Client: My target is the taurine import ATP-binding protein TauB: MSGLSIENISMRFDLPNGSSVQALKNVSLHLKEGELMSVLGPSGCGKTTLLNIVAGFLAPTEGHIAMNGHKVHGPNAERGMVFQQGALFEWMNVRDNVSFGPRMKGQRASQYGSHVDHLLDVTGLGDFKDKAIYELSGGMQQRVALARCLANDPDVILMDEPLGALDALTREKMQGLVLKLWKETGKTIILITHSVEEALLLGERLLVMAPRPGRIHKEYRLPYADMGVNADLREVKKSEGYSQTREEILSMIWDMEEEIMGRTEAAQ

My starting binder is this nanobody: QLQLVESGGGLVQAGGSLRLSCTASGSSFGMGWFRQGPGKEREFVAYISVDYGHTYYADSVKGRFTISRDNAKNTLYLQMNSLKSEDTAVYYCAADFLGLGYFQVWGKGTRVTVSS

This is the structural model for those sequences.
Amino acid sequence: MSGLSIENISMRFDLPNGSSVQALKNVSLHLKEGELMSVLGPSGCGKTTLLNIVAGFLAPTEGHIAMNGHKVHGPNAERGMVFQQGALFEWMNVRDNVSFGPRMKGQRASQYGSHVDHLLDVTGLGDFKDKAIYELSGGMQQRVALARCLANDPDVILMDEPLGALDALTREKMQGLVLKLWKETGKTIILITHSVEEALLLGERLLVMAPRPGRIHKEYRLPYADMGVNADLREVKKSEGYSQTREEILSMIWDMEEEIMGRTEAAQ
Amino acid sequence: QLQLVESGGGLVQAGGSLRLSCTASGSSFGMGWFRQGPGKEREFVAYISVDYGHTYYADSVKGRFTISRDNAKNTLYLQMNSLKSEDTAVYYCAADFLGLGYFQVWGKGTRVTVSS
Repeated sequence: MSGLSIENISMRFDLPNGSSVQALKNVSLHLKEGELMSVLGPSGCGKTTLLNIVAGFLAPTEGHIAMNGHKVHGPNAERGMVFQQGALFEWMNVRDNVSFGPRMKGQRASQYGSHVDHLLDVTGLGDFKDKAIYELSGGMQQRVALARCLANDPDVILMDEPLGALDALTREKMQGLVLKLWKETGKTIILITHSVEEALLLGERLLVMAPRPGRIHKEYRLPYADMGVNADLREVKKSEGYSQTREEILSMIWDMEEEIMGRTEAAQ
Repeated sequence: QLQLVESGGGLVQAGGSLRLSCTASGSSFGMGWFRQGPGKEREFVAYISVDYGHTYYADSVKGRFTISRDNAKNTLYLQMNSLKSEDTAVYYCAADFLGLGYFQVWGKGTRVTVSS
């Protein structure tokens, strides 16, 4: 019962022409506290729809979300989110962005200050806490977004392509940071990505979704996230079985995309 | 599904007062007011945490504007006093679902014109 349960979720959108699109069909899964799950699939597979339902931004047509055995409705600070664009308060400095949630809950500095300071140190922002957001690189802004989310002490963190806008070198460093924060904080994390390698490296569980309707196609349990906590991710990619698993998943995604293209051309 | 509807905009003389309203169809962690003046980028005005009542203001409006909420009516207010011509803008209310300072839902806006 502890953790996050997604129970028989279906989502249907009505179109203006009287027809409907079934974005998700009968999706069920459970994450224990502290699990790291990556979610992968082709465009239109419903992964963002699923994330928005878990966040409470979108009410499902059928089914529900439960946290620690209790059904949840709507958004709540117990579920945090990191967006692809940092989405920070541009008029606040780094420290004020990170401490914003606790302050709006009425917490005093004695209640949040050491935790915020620790998060700033772990994310490499200690020397930047008085900087304005516009003085920061994109990678540093994403570090602020991660710290801000964690400072509000959520039980579950939802990440929607959190590293997608970053250059390759910065993304690799940020992937290492995500694993470090996951291990240190023990938070339950769901991460959406379109990158097969990112899904392999940032998920002890990897969920592959298929489209039309959005549904669970396959799930993997993988050792690479745990290995990456203590090792350079470049070395993790050299692990036995890594390349074989990557190619299997890549072929699976390509087959799904070819099937979509074939149906689209046939309908013309 | 949260919907936000602003009202209360209009023409007012400099030095005057105006109260904006925003009716919400649901709940969120926090709500805020933003504004966009002619030829300017949208800027933050004020924030309130819905259940906790804590507020935060942009420096340009601090002491003149008061954000408040009537939880029974699910309505957000912005009391604007000592209005200046630079307060002329379209005012938007917005909802911050998770308390992160990221606003997921926006109203269509209400226009305020301050004449000198």

Where does it sit?

Consultant: It spans a largely hydrophobic surface of TauB, including loop residues Phe57, Pro75, Phe89 and Trp91, strand residues Met81 and Phe83, and helical Phe100, Met104 and Arg148. Every structure and outcome here is computed, and nothing has been measured. Numbering is sequential, with no antibody scheme.

Client: The start is our first reference. Binder Phe97 rests on target Phe57 and Pro75. Is the p.Phe97Pro variant going to bind worse?

Consultant: No, about equally in the prediction, so the reference stays. Proline keeps both contacts, suggesting an aromatic ring isn't essential here, though nearby contacts go, including binder Leu98's backbone hydrogen bond to target Asn152.

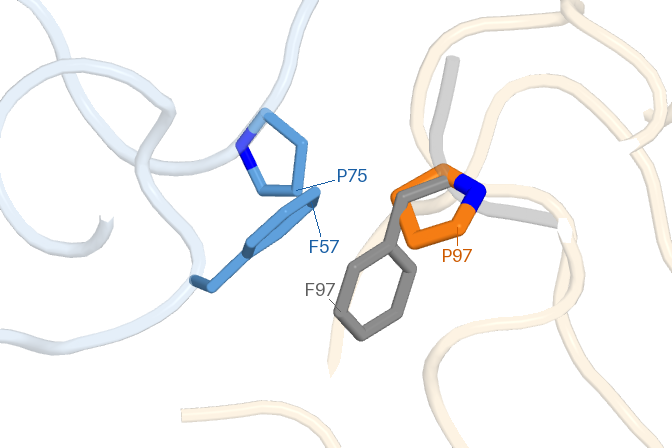
Mutation p.Phe97Pro, with the old side chain gray, the new one orange, and target Phe57 and Pro75 blue. Throughout, dashed lines are the polar contacts of just the one model drawn; the text goes by what most predictions agree on, which may be fewer bonds.

Client: Binder Phe29 touches target Met104 and Lys105. Might you tell me if p.Phe29Tyr, with p.Phe97Ser at the position just discussed, makes a weaker binder?

Consultant: Yes, a far weaker one is predicted. No reliable pose emerges, so contacts can't explain it, and neither mutation can be blamed alone.

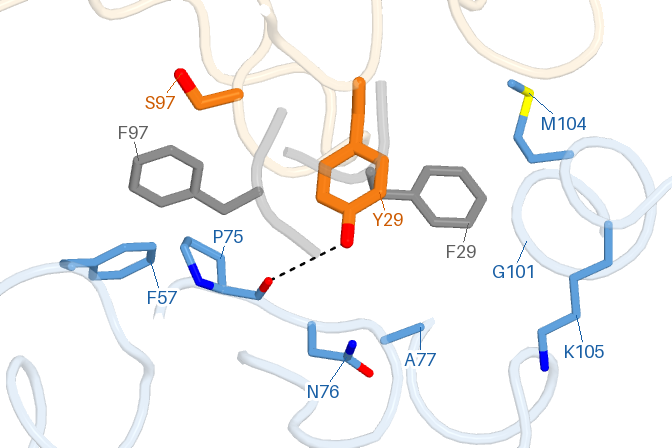
Mutations p.Phe29Tyr and p.Phe97Ser, with target Phe57, Pro75, Met104 and Lys105.

Client: Binder Leu98 contacts target Phe57, Pro75, Gly80 and Met81. True or false: the p.Leu98Phe variant binds less tightly than the reference.

Consultant: False; modelled binding is roughly equal, and the reference is unchanged. The ring gains target Ala55, loses Phe57 and Gly80, and keeps the backbone bond to Asn152, apparently an even trade.

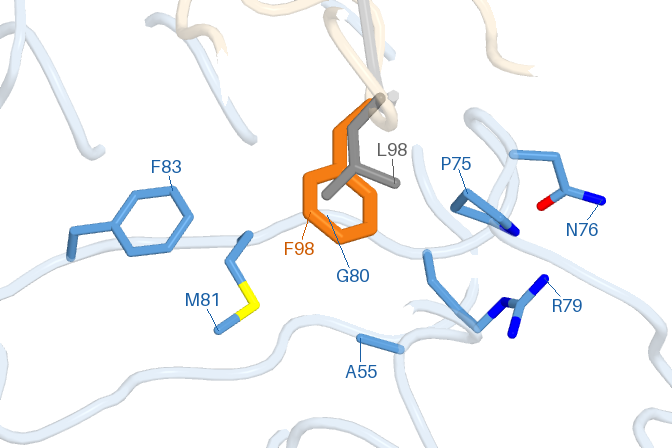
Mutation p.Leu98Phe among target Ala55, Pro75, Gly80 and Met81.

Client: Binder Ser49 touches target Met104 and hydrogen-bonds to its backbone. Assuming p.Ser49Leu were built, would it beat the reference?

Consultant: Probably not; it is predicted to fall far short. Leucine touches target Phe100 and Met104, but the hydrogen bond goes, the pose shifts, and binder Tyr47 leaves those two residues for target Phe89 and Trp91. This spot seems to need something small and polar.

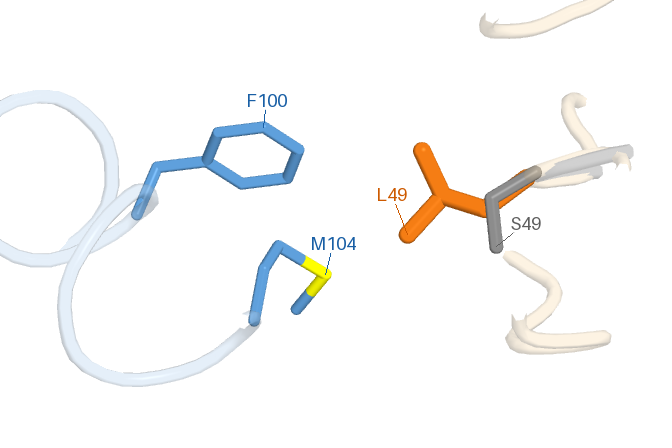
Mutation p.Ser49Leu beside target Phe100 and Met104, with the old binder laid onto the new pose.

Client: Binder Tyr52 lies against target Lys105. Is p.Tyr52Gln going to bind worse?

Consultant: Yes, far worse by prediction, with no dependable placement of the nanobody. Perhaps lysine's long hydrocarbon stem needs a broad ring against it, but there are no new contacts to check.

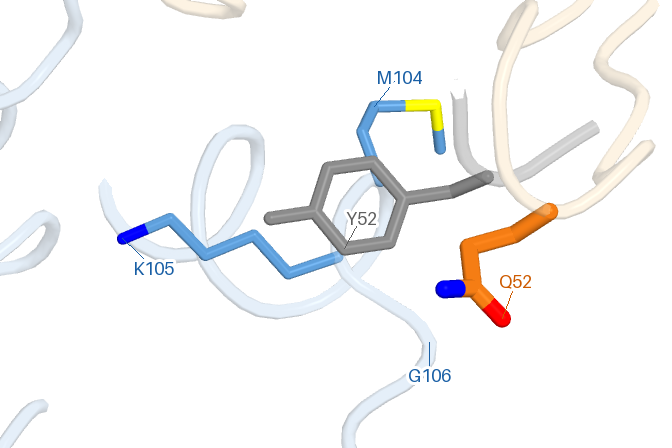
Mutation p.Tyr52Gln near target Met104, Lys105 and Gly106.

Client: Binder Gln104 touches target Phe57. I was wondering whether p.Gln104Tyr makes a weaker binder.

Consultant: Yes, it is expected to be weaker. Tyrosine keeps target Phe57 and adds a hydrogen bond to Asn52, while binder Leu98 swaps target Gly80 for Asn76. The contacts don't explain the decline; an extra hydrogen bond guarantees nothing.

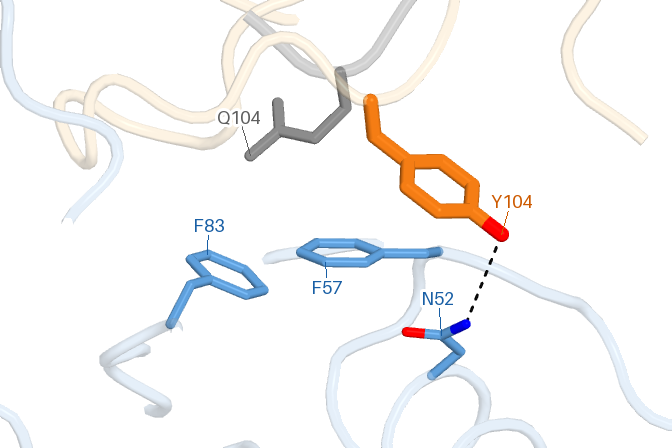
Mutation p.Gln104Tyr with target Asn52, Phe57 and Phe83.

Client: Binder Tyr102 sits on target Phe83 and Ala87. True or false: p.Tyr102Glu binds less tightly than the reference.

Consultant: False; it is predicted to bind more tightly, and becomes the reference. Glutamate keeps both contacts and forms a salt bridge with target Arg148. Pairing that positive charge probably supplies the gain.

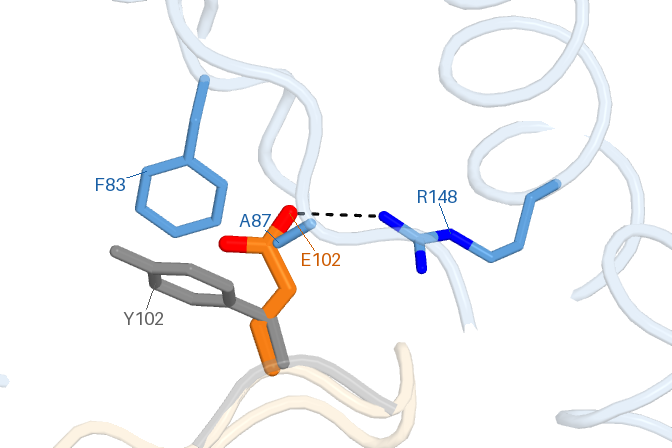
Mutation p.Tyr102Glu with target Phe83, Ala87 and Arg148.

Client: In this reference, binder Phe29 touches target Ala77, Met104 and Lys105. If p.Phe29Tyr were built alone, would it bind better?

Consultant: Probably not; computed binding falls far short. Tyrosine retains only target Ala77. Its added hydroxyl may be hard to accommodate beside the target's Met104 helix.

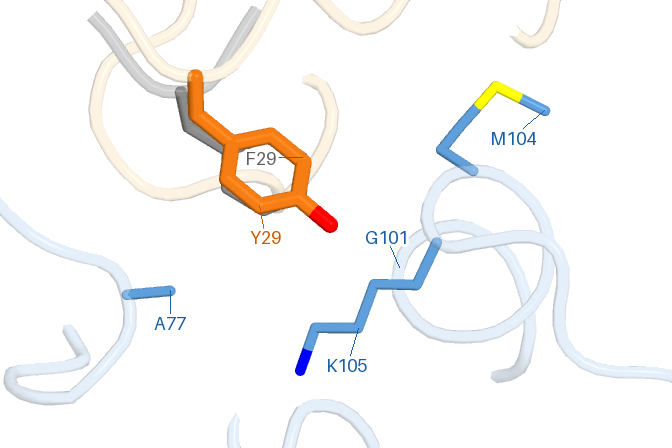
Mutation p.Phe29Tyr with target Ala77, Gly101, Met104 and Lys105.

Client: Binder Thr55 grazes target Met104, and binder Phe97 still meets target Phe57 and Pro75. Is p.Thr55Leu with p.Phe97Val going to bind worse?

Consultant: Yes, the prediction is far worse. It offers no trustworthy pose to interpret, and this round can't separate the two mutations.

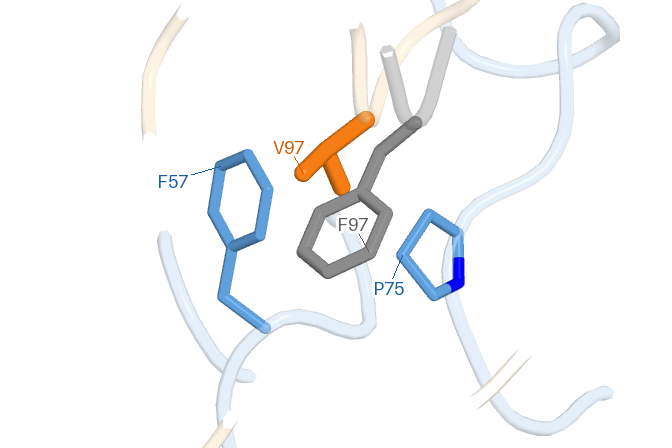
Mutation p.Phe97Val beside target Phe57 and Pro75.

Client: Binder Leu100 touches target Arg148 and Cys149, its backbone hydrogen-bonding to that arginine. Could you tell me if p.Leu100Val weakens binding when combined with p.Phe29Leu, which replaces the ring against target Ala77, Met104 and Lys105?

Consultant: Predicted binding is stronger, in fact, and both mutations join the reference. Binder Leu29 meets target Pro75, Asn76 and Ala77, while binder Val100 touches target Arg148 and Asn152 without the hydrogen bond. Binder Tyr56 also gains target Phe100. Smaller hydrophobic side chains may seat better, but neither earns separate credit.

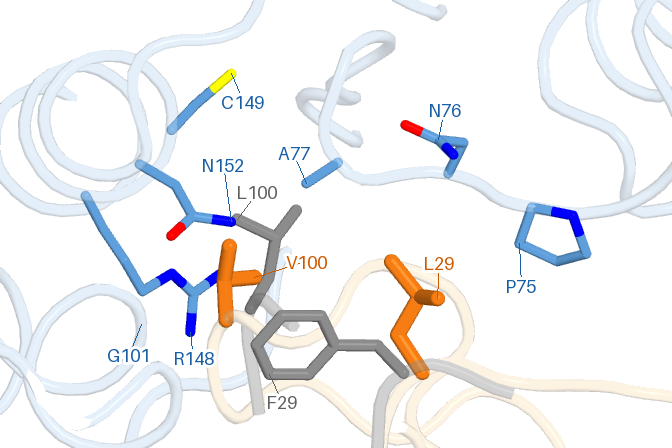
Mutations p.Leu100Val and p.Phe29Leu, with target Pro75, Asn76, Ala77, Arg148 and Asn152.

Client: Binder Gly99 only brushes target Gly101 and Asn152. True or false: p.Gly99Ala binds less tightly.

Consultant: True, far less tightly as modelled. Alanine's own contacts are just as faint, but binder Phe44 loses target Phe89, and binder Tyr56 loses target Phe100. The loop may depend on glycine's small size or backbone freedom.

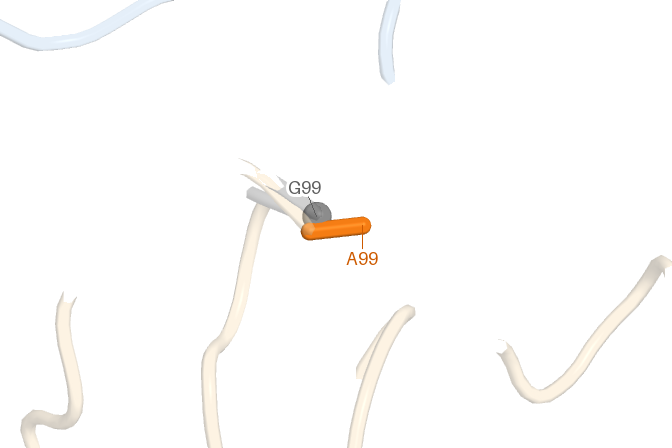
Mutation p.Gly99Ala, with no target residue close enough to be drawn.

Client: Binder Leu98 still contacts target Phe57, Pro75, Gly80 and Met81. Assuming p.Leu98Phe were built on the present reference, would it come out ahead?

Consultant: Most likely, yes; predicted binding improves, making this the reference. The ring lies against target Ala55, Gly80, Met81 and Phe83, and binder Gln1, Ser27 and Phe97 gain target Leu58, Pro75 and Gly56, respectively. This mutation was neutral earlier, so the intervening changes may let it reach further along the target strand.

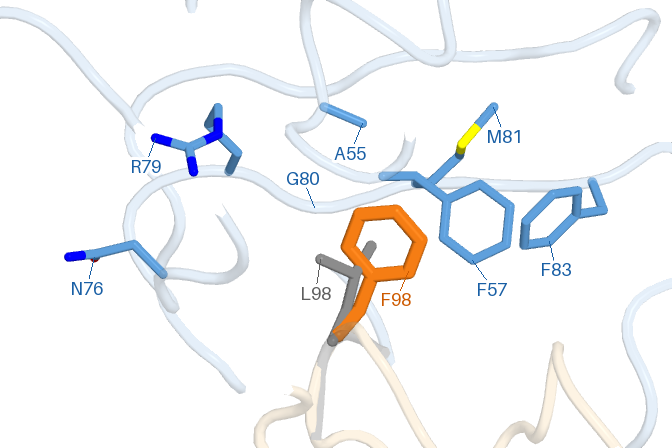
Mutation p.Leu98Phe among target Ala55, Gly80, Met81 and Phe83.

Client: Binder Tyr47 touches target Phe100 and Met104. Binder Glu102 touches target Phe83 and Gly86, bonds to Ala87's backbone and pairs with Arg148. Is p.Tyr47Trp with p.Glu102Ser going to bind worse?

Consultant: Yes, far worse in the model. Tryptophan keeps tyrosine's partners, but serine scarcely reaches the target, and binder Ser49 loses its hydrogen bond to target Met104. Losing the salt bridge plausibly hurts, though tryptophan's bulk could contribute too.

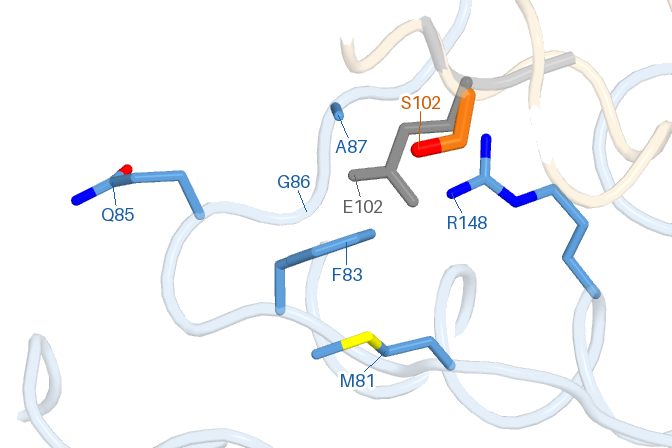
Mutation p.Glu102Ser with target Phe83, Gly86, Ala87 and Arg148.

Client: With binder Phe98 on target Ala55, Gly80, Met81 and Phe83, I was wondering whether p.Phe98His makes a weaker binder.

Consultant: Yes, much weaker by prediction. Histidine keeps target Ala55 and Met81 and bonds to Arg79's backbone, but loses Gly80 and Phe83. Binder Glu102 also loses its bond to target Ala87. A polar ring probably suits this greasy patch less than leucine or phenylalanine does.

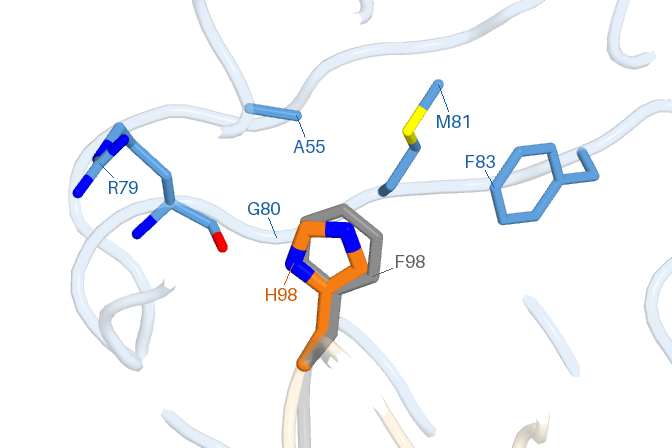
Mutation p.Phe98His with target Ala55, Arg79, Gly80, Met81 and Phe83.

Client: Binder Ser28 just skims target Pro75. True or false: p.Ser28Met binds less tightly than the reference.

Consultant: False; computed binding is roughly equal, so the reference stands. Methionine hardly reaches that proline either, suggesting a peripheral position.

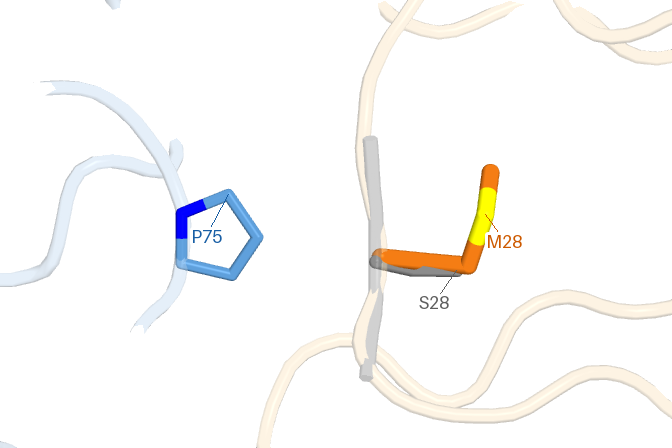
Mutation p.Ser28Met near target Pro75.

Client: Which design comes out best overall?

Consultant: The one carrying p.Phe29Leu, p.Leu98Phe, p.Leu100Val and p.Tyr102Glu. It is predicted to bind far better than the start, with a confidently modelled interface: QLQLVESGGGLVQAGGSLRLSCTASGSSLGMGWFRQGPGKEREFVAYISVDYGHTYYADSVKGRFTISRDNAKNTLYLQMNSLKSEDTAVYYCAADFFGVGEFQVWGKGTRVTVSS

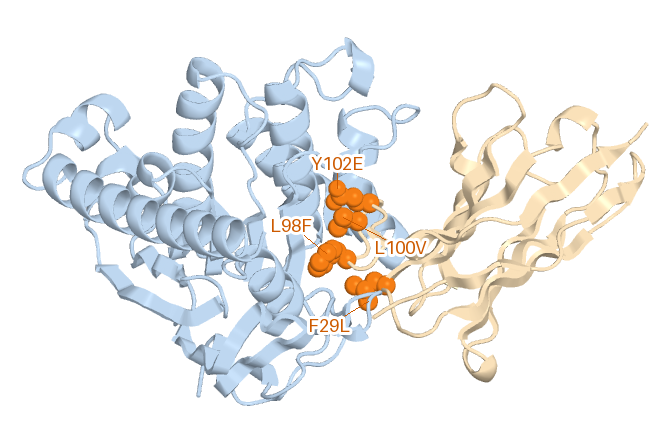
The whole final complex, with the target pale blue, the binder pale orange, and side chains that differ from the start as orange spheres.

Client: So what does this target want from a binder?

Consultant: The predictions favor hydrophobic packing with a well-placed negative charge: binder Phe98 against the target's Gly80, Met81 and Phe83, and binder Glu102 paired with target Arg148. They also favor aliphatic Leu29 and Val100 in the binder, judged only together. Around target Met104 and Lys105, they prefer the binder's small, hydrogen-bonding Ser49 and aromatic Tyr52.

On the binder, they argue against tyrosine at 29 or 104, bulk at 49, histidine at 98, and even a methyl added to Gly99. A neutral mutation can deserve another look once its neighbors change.